# Designing a nanobody against a ChrR cupin-like protein

The target is a ChrR cupin-like domain-containing protein from Pseudomonadota, possibly one domain of a longer chain.

Target sequence: MQISYETKASDSKIFSIFDKSWRDENLDWQPYSSDGRSNVDIVRLYDDRRNGVGPAGALLRYAPGASVPAHLHPGTELILVLEGELINDAGVHPAGTLEICAVGSIHTLSSKKGCIFLVIWEQPVQRLDE

Starting nanobody: QVQLVESGGSLVQPGGSLRLSCAASGRTFNLFLMGWFRQAPGKEREFVAAILWKSGKVNYADSAKGRFTLSRDNTKNTVYLQMNSLKPDDTAVYYCAAAIRLREGGRTKYLQYWGQGTQVTVSS

A model of the two together, with the target as the first chain:
């Protein structure tokens, strides 16, 4: 039996996320309805969670009228708007807006016109049902 | 403004139990959620458990499930965290947290408040 060793070419993944043509040609959007989301798609960039704990990163695409119900941030969450507008409790935020959601914070998100944003979760969010 | 006062933190042996309490006072009209976070030395603050004030539904972190029970007394705006089968890894400052839900100009806001913390130490 011949044993072969695979040489690692690169451990990094490179995404030209500001380039709309690159995103249109290279991203594979999947429906994303977990945690009460409606009309949202996802591209997972990395997922280092173990047993439901730990960090993950993704691009999210909100169709016009998309929303997510209230949820708790057990860890810090970063949101960078890439395209369109994202609505939170502080208002309407265009591309280039960076939001940092502190541990223990709660928000709802929506988009009237639709948007694409980068999200980094240090921990998975906790959905709050009334 | 909401004020949160914790009590019940103590030194206990592994396998022991503690009951933490946290009372909310002040402008608690639209109280939405109360719960507990904890922070061990050198670590980030982590979620433990929270109760939705209206429904009474409780959400637990995986580390708390099966060992910790969160309950409330609506008449006193107070939550209790019953911690059983305590382990050295549960050693932390436990912070009470509360959220008030407000609606302003068609938007929903959540204002969060923190207590000063109560020390829990699990050691032989």
């Amino acid at each position: 039996m011949q044993i072969s060793y695979e040489t690692k070419a690169s451990d990094s993944k490179i995404f030209s996320i500001f380039d709309k043509s690159w995103r249109d040609e290279n991203l594979d959007w999947q429906p994303y309805s977990s945690d009460g989301r409606s009309n949202v798609d996802i591209v997972r960039l990395y997922d280092d969670r173990r047993n439901g704990v730990g960090p993950a990163g993704a691009l999210l695409r909100y169709a016009p009228g998309a929303s997510v119900p209230a949820h708790l941030h057990p860890g810090t969450e970063l949101i960078l708007v890439l395209e369109g507008e994202l609505i939170n409790d502080a208002g309407v935020h265009p591309a280039g807006t960076l939001e940092i959601c502190a541990v223990g914070s709660i928000h709802t998100l929506s988009s009237k016109k639709g948007c694409i944003f980068l999200v980094i979760w240090e921990q998975p969010v906790q959905r709050l049902d009334e | 403004q909401v004020q949160l006062v914790e009590s019940g933190g103590s030194l206990v042996q592994p396998g022991g139990s503690l009951r933490l309490s946290c009372a909310a006072s002040g402008r608690t009209f639209n109280l939405f959620l109360m719960g507990w976070f904890r922070q061990a030395p050198g670590k980030e603050r982590e979620f433990v458990a929270a109760i939705l004030w209206k429904s009474g539904k409780v959400n637990y972190a995986d580390s708390a499930k099966g060992r910790f029970t969160l309950s409330r007394d609506n008449t006193k705006n107070t939550v209790y965290l019953q911690m059983n089968s305590l382990k050295p890894d549960d050693t932390a400052v436990y912070y009470c947290a509360a959220a008030i839900r407000l609606r302003e100009g068609g938007r929903t806001k959540y204002l969060q408040y923190w207590g000063q913390g109560t020390q829990v130490t699990v050691s032989s």

The site spans strands and loops of the target, including L72 and P74, the region around D89, the stretch from V103 to H107, and the C-terminal tail from Q126 to E130. Both chains are numbered sequentially, so nanobody positions do not follow an antibody numbering scheme. Every structure and binding outcome here comes from computation, and nothing was measured. Each variant is built on the running best and compared with it.

## The binding loops and the target's tail

F29D/R101K/Q112R is predicted to improve binding and becomes the running best. Binder position 29, in CDR1, has no lasting target contact with either side chain. In CDR3, R101K gives up a salt bridge to target E130, although later models show the lysine forming it too. Q112 lay against target S105 and hydrogen-bonded to its backbone, whereas R112 bonds to the backbone of target V103 and rests on G104. Arginine's reach may suit that backbone, but no mutation can be credited individually.

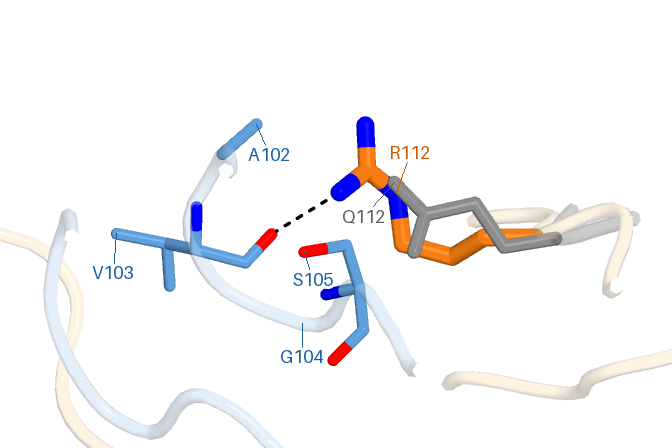
Q112R beside target V103, G104 and S105, with the old side chain in gray, the new one in orange and target residues in blue. Each close-up shows one of several predicted models, with close polar atoms joined by dashes; only those that persist from model to model count as bonds in the text.

L52M/R107G/Y110W is expected to hurt binding badly. Binder L52 in CDR2 lay along target L128 to E130, while in CDR3, R107 met target D89 and G91 and Y110 met target I106. The variant cannot be placed reliably on the target, so the cause could be the lost arginine, the larger ring, the flexible methionine or a combination.

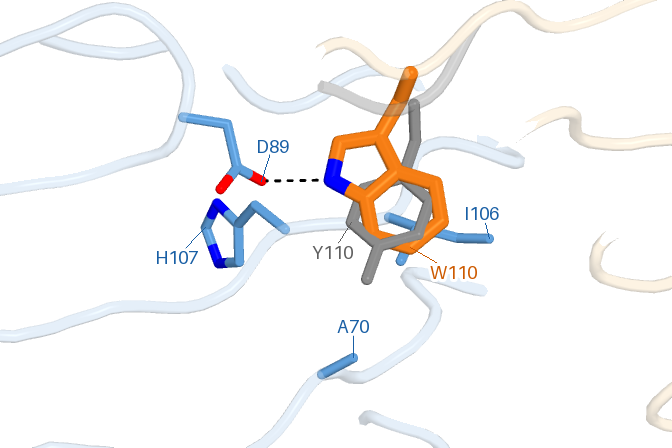
Y110W with target A70, D89, I106 and H107.

L52V alone is predicted to improve binding, and it is carried forward. Valine keeps the hydrophobic contact with target L128 but no longer reaches D129 or E130. Binder K57 loses its salt bridge to target D129, while binder S55 gains a hydrogen bond to that residue's backbone and a contact with E130. Binder N59 also gains a hydrogen bond to target Q126. The shorter side chain may let CDR2 settle against the tail.

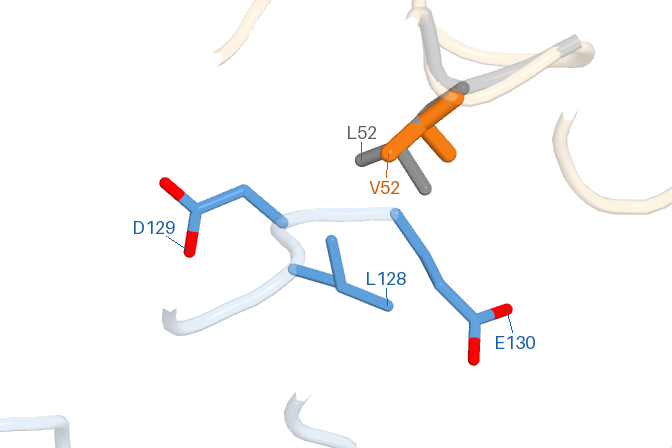
L52V beside target L128, D129 and E130.

With S55G/N59D/K109I, binding is expected to suffer greatly. Binder S55 held the backbone of target D129, N59 bonded to target Q126 and the R127 backbone, and K109 in CDR3 lay against target D89. No dependable complex emerges. Removing a hydroxyl, an amide and a positive charge together plausibly leaves this polar surface short of partners.

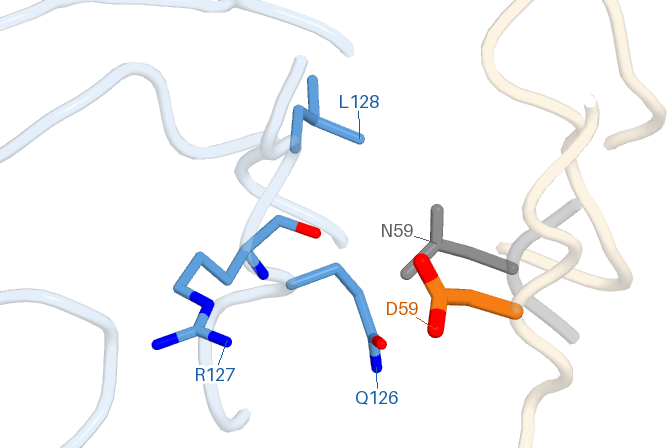
N59D with target Q126, R127 and L128.

F32W/R107S/T108Q is also predicted to impair binding severely, leaving the nanobody without a well-defined position. Binder F32 in CDR1 spanned target I106, L128 and E130, a space that may be too tight for tryptophan. Serine, however, also shortens the side chain that reached target D89 and G91, so the blame is uncertain. Binder T108 only grazed target D89.

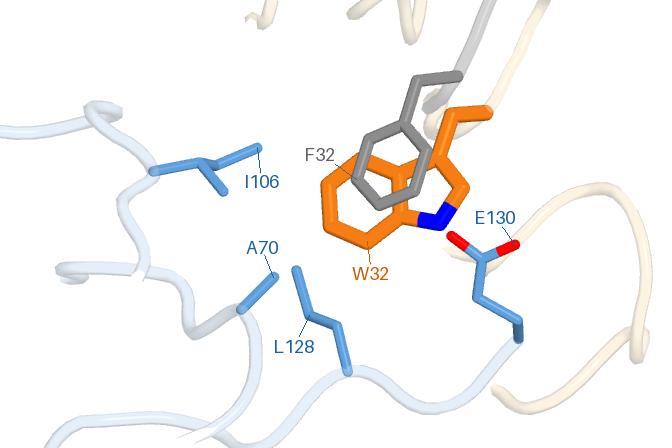
F32W among target A70, I106, L128 and E130.

The single mutation V52Y is expected to hurt binding heavily. Where binder V52 rested on target L128, tyrosine yields no reliable arrangement. Since valine outperforms both leucine and tyrosine, this position probably has room only for a compact side chain.

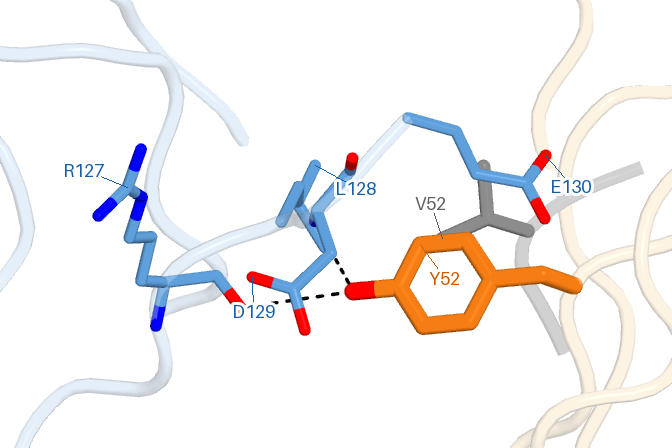
V52Y next to target R127 through E130.

## The target's V103 to I106 stretch and D129

R112Y is predicted to impair binding. Binder residue 112 trades its hydrogen bond to the target V103 backbone and its G104 contact for contacts with S105 and I106, including a bond to the I106 backbone. Binder K57 regains its salt bridge to target D129, but R107 loses touch with target D89. The new interactions apparently do not repay those lost.

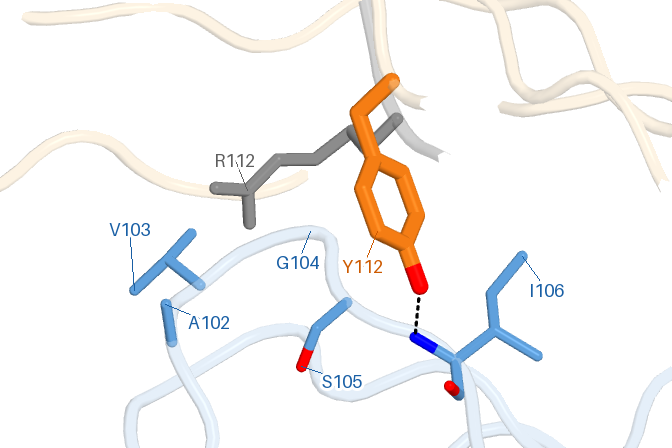
R112Y along target A102 through I106.

K57S is expected to help binding and joins the running best. Binder K57 in CDR2 lay against target D129 without a steady salt bridge, and serine only brushes that residue. Meanwhile, binder L33 gains a contact with target I106. A long, flexible lysine may contribute little here, even beside an acid, and trimming it may let the hydrophobic center sit closer.

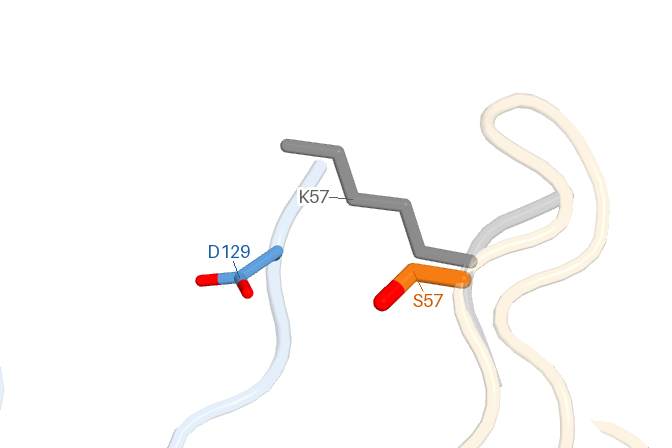
K57S near target D129.

## The hydrophobic center and the contacts around it

L33G/A99P/R107Y is predicted to impair binding drastically, and no trustworthy complex forms. Binder L33 in CDR1 bridged target I106 and L128, which glycine has no side chain to do. Proline may distort CDR3 where binder A99 skimmed target I106, and tyrosine removes a positive charge beside target D89. Their separate effects are unknown.

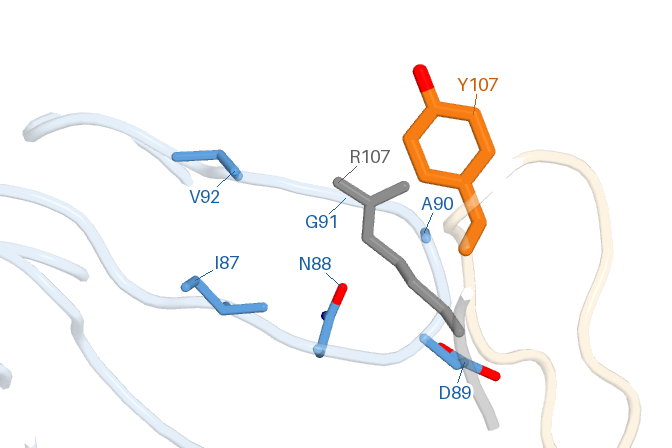
R107Y near target D89 and G91, with the variant laid onto the earlier design's pose.

Y110M is expected to hurt binding greatly. Binder Y110 covered target I106 and H107, while methionine keeps only I106. Other binder contacts go too: F32 with target I106, S55 with target E130, and the R112 hydrogen bond to target V103, though R112 now touches target S105. The ring appears to help hold its neighbors in place.

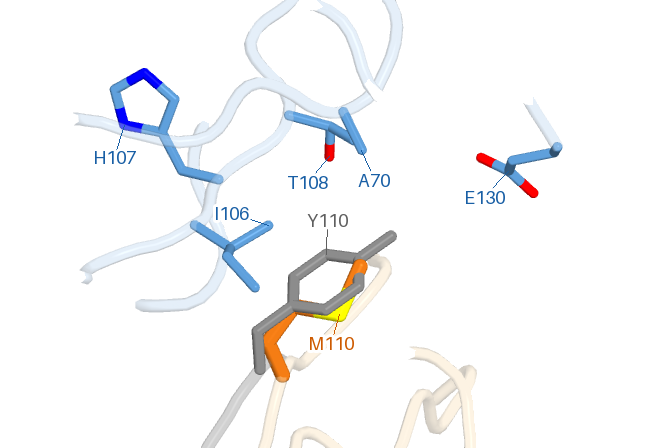
Y110M beside target I106, H107 and T108.

Y110L likewise is predicted to impair binding severely. The contacts of binder Y110 with target I106 and H107 give way to an interface that cannot be modelled reliably. Together with methionine, leucine suggests that hydrophobicity is insufficient here, and that tyrosine's flat ring, its hydroxyl or both matter.

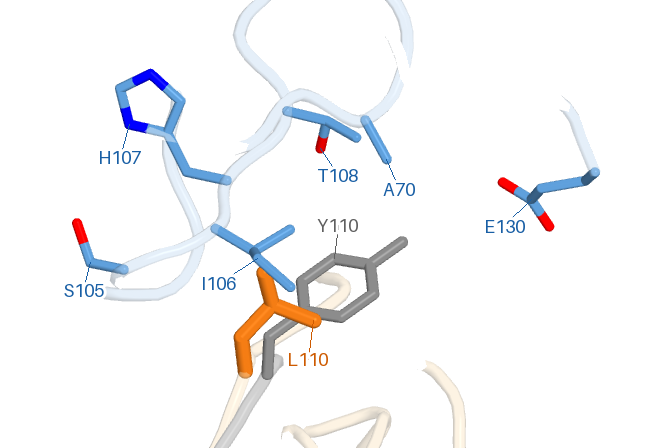
Y110L near target I106 and H107, with the variant superimposed on the earlier design's pose.

## The target's D89 and the tail backbone

K109S is expected to hurt binding. Serine still touches target D89, but it lacks lysine's complementary charge. Binder L33 also loses target I106, and binder framework residue E44 comes close to the like-charged target E122. The nanobody may be shifting into a less favorable position.

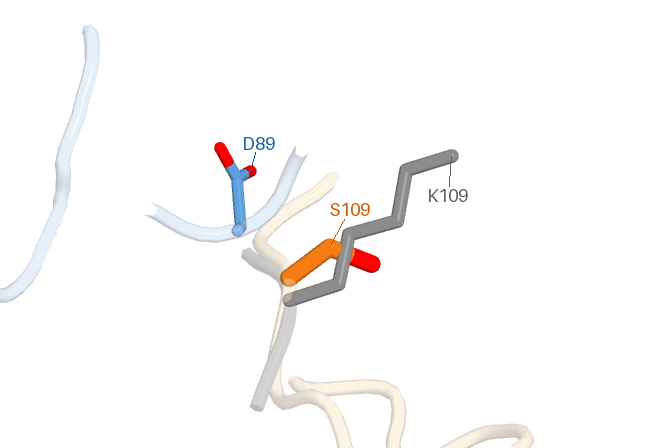
K109S beside target D89.

Binding is also predicted to be impaired by S55N. Asparagine preserves the hydrogen bond to the target D129 backbone but loses serine's contact with target E130, and binder E44 again approaches target E122. The smaller serine seems to fit the tail more closely.

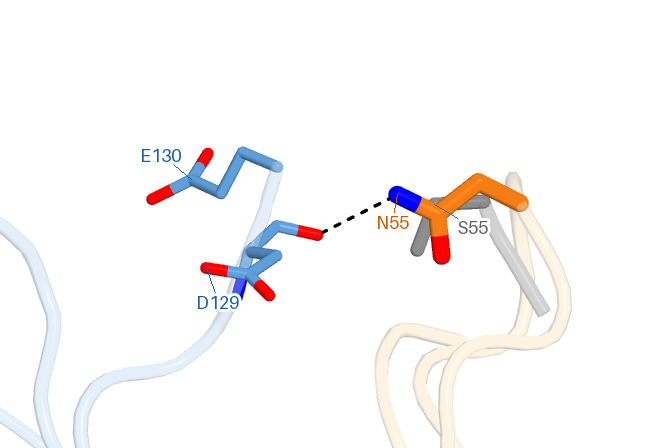
S55N with target D129 and E130.

S57K/N59D/Y110R is expected to hurt binding sharply, with no credible placement of the nanobody. It restores the less favored lysine near target D129, replaces the amide that bonded to target Q126 and R127, and removes the ring from target I106 and H107. Earlier single mutations make positions 57 and 110 both suspect, but the three effects cannot be separated.

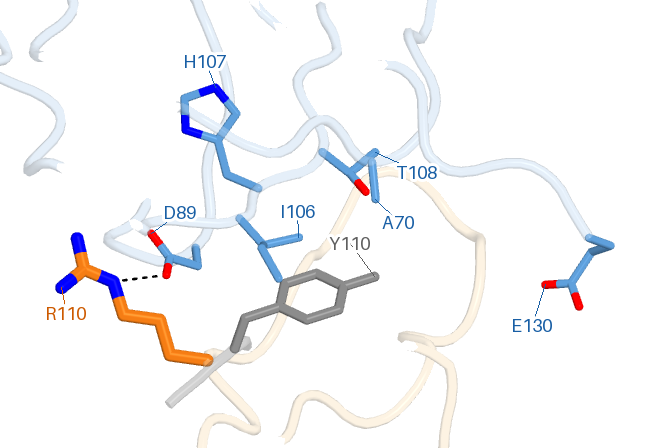
Y110R with target D89, I106, H107 and E130.

## CDR1 and CDR2 against the target's I106 and tail

F32N/L33W/K101N is predicted to impair binding profoundly, and the complex is left unresolved. Binder F32 and L33 both lay on target I106 and L128. Making one polar and the other much bulkier probably spoils that fit, while asparagine cannot maintain the salt bridge from binder K101 to target E130.

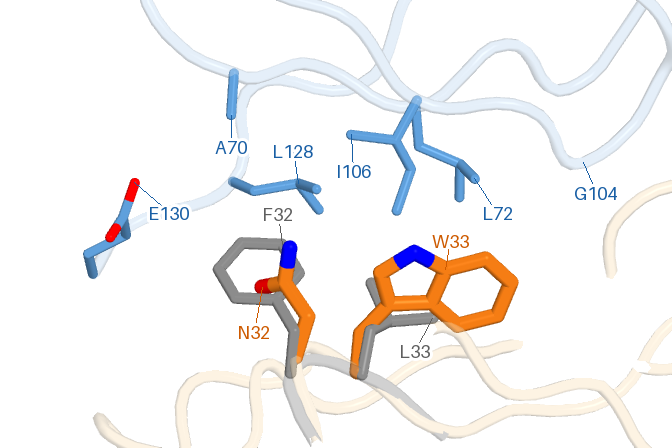
F32N and L33W near target I106, L128 and E130, with the variant laid onto the earlier design's pose.

On its own, N59D is expected to hurt binding badly. Binder N59 hydrogen-bonded to target Q126 and the R127 backbone, whereas aspartate only skims target Q126 to L128. The two side chains are similar in size, but aspartate cannot donate a hydrogen bond and brings negative charge toward an acidic tail. This mutation could by itself account for the losses in both combinations containing it.

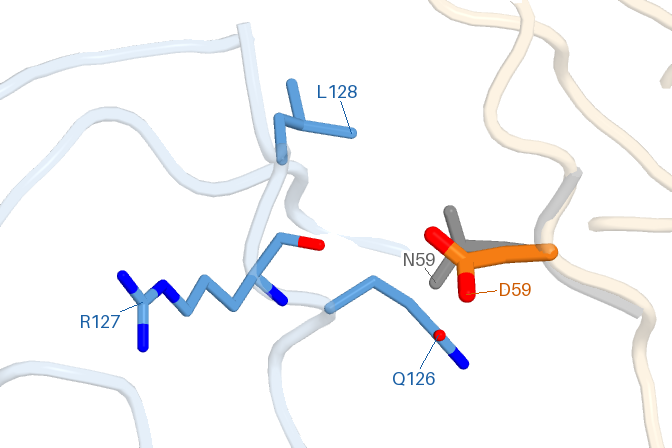
N59D alongside target Q126, R127 and L128.

L33E/A50S/A99L is predicted to impair binding severely, again without a dependable complex. Glutamate puts a charge where binder L33 met the hydrophobic target I106 and L128. Binder A50 and A99 made only glancing contact with target L72 and I106, respectively, and may have little room for larger side chains. None of these explanations is tested in isolation.

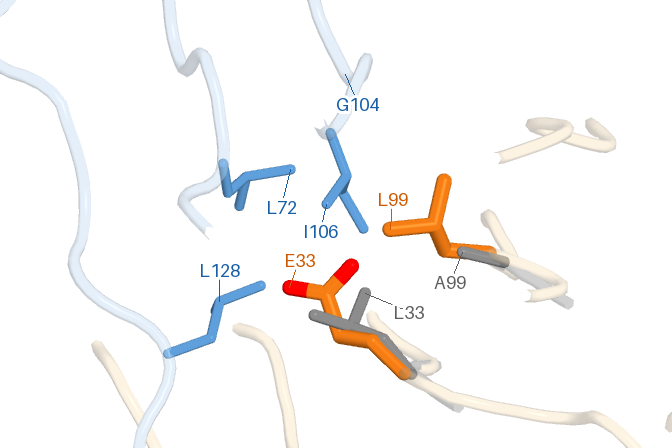
L33E and A99L near target L72, I106 and L128, with the variant overlaid on the earlier design's pose.

## CDR3 beside the target's G104

R112Y, now in a design carrying S57, is again expected to hurt binding. Tyrosine makes the same exchange of target V103 and G104 for S105 and I106. This time binder K109 loses target D89, and framework W114 loses target G104. In both backgrounds, the ring seems to loosen CDR3's hold on the D89 region.

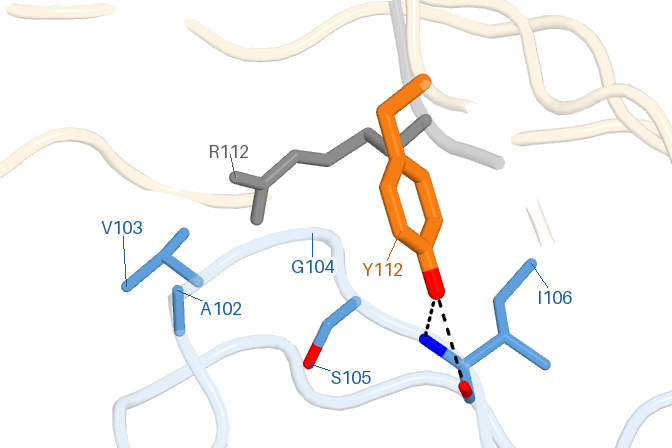
R112Y with target V103, G104, S105 and I106.

## The resulting design

The best design overall carries F29D/L52V/K57S/R101K/Q112R. It is predicted to bind far better than the starting nanobody, although its modelled interface is only moderately certain.

Final nanobody: QVQLVESGGSLVQPGGSLRLSCAASGRTDNLFLMGWFRQAPGKEREFVAAIVWKSGSVNYADSAKGRFTLSRDNTKNTVYLQMNSLKPDDTAVYYCAAAIKLREGGRTKYLRYWGQGTQVTVSS

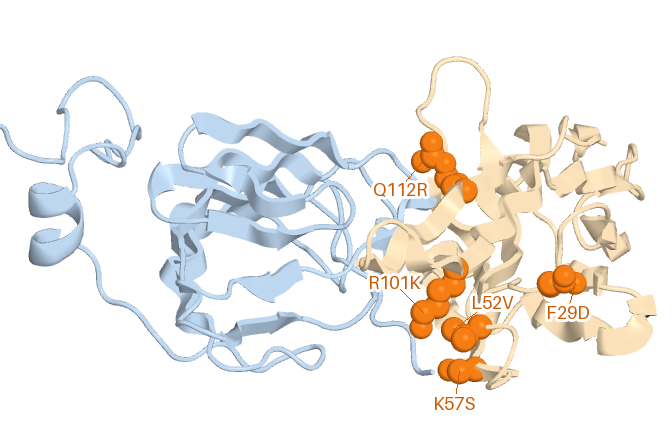
The whole complex, with the target in pale blue, the binder in pale orange and side chains that differ from the start as orange spheres.

## What this target wants from a binder

The predictions favor a hydrophobic center in which binder F32 and L33 cover target I106 and L128, and Y110 lies across target I106 and H107. Single mutations support the tyrosine directly, while the evidence for F32 and L33 comes from contacts and combined mutations. Binder framework residues F37, F47 and W114 extend this surface over target L72, P74, V103 and G104.

Along the target's tail, the models favor small or neutral CDR2 side chains: valine at 52, serine at 55 and 57, and a hydrogen-bond-donating asparagine at 59. Positive side chains line the edges, with binder K101 at target E130, R107 and K109 by target D89, and R112 reaching the target V103 backbone.

The predictions argue most strongly against a bulky ring at binder position 52, an acid at 59 and aliphatic replacements for Y110. They also disfavor asparagine at 55, serine at 109 and tyrosine at 112, even though each still contacts the target.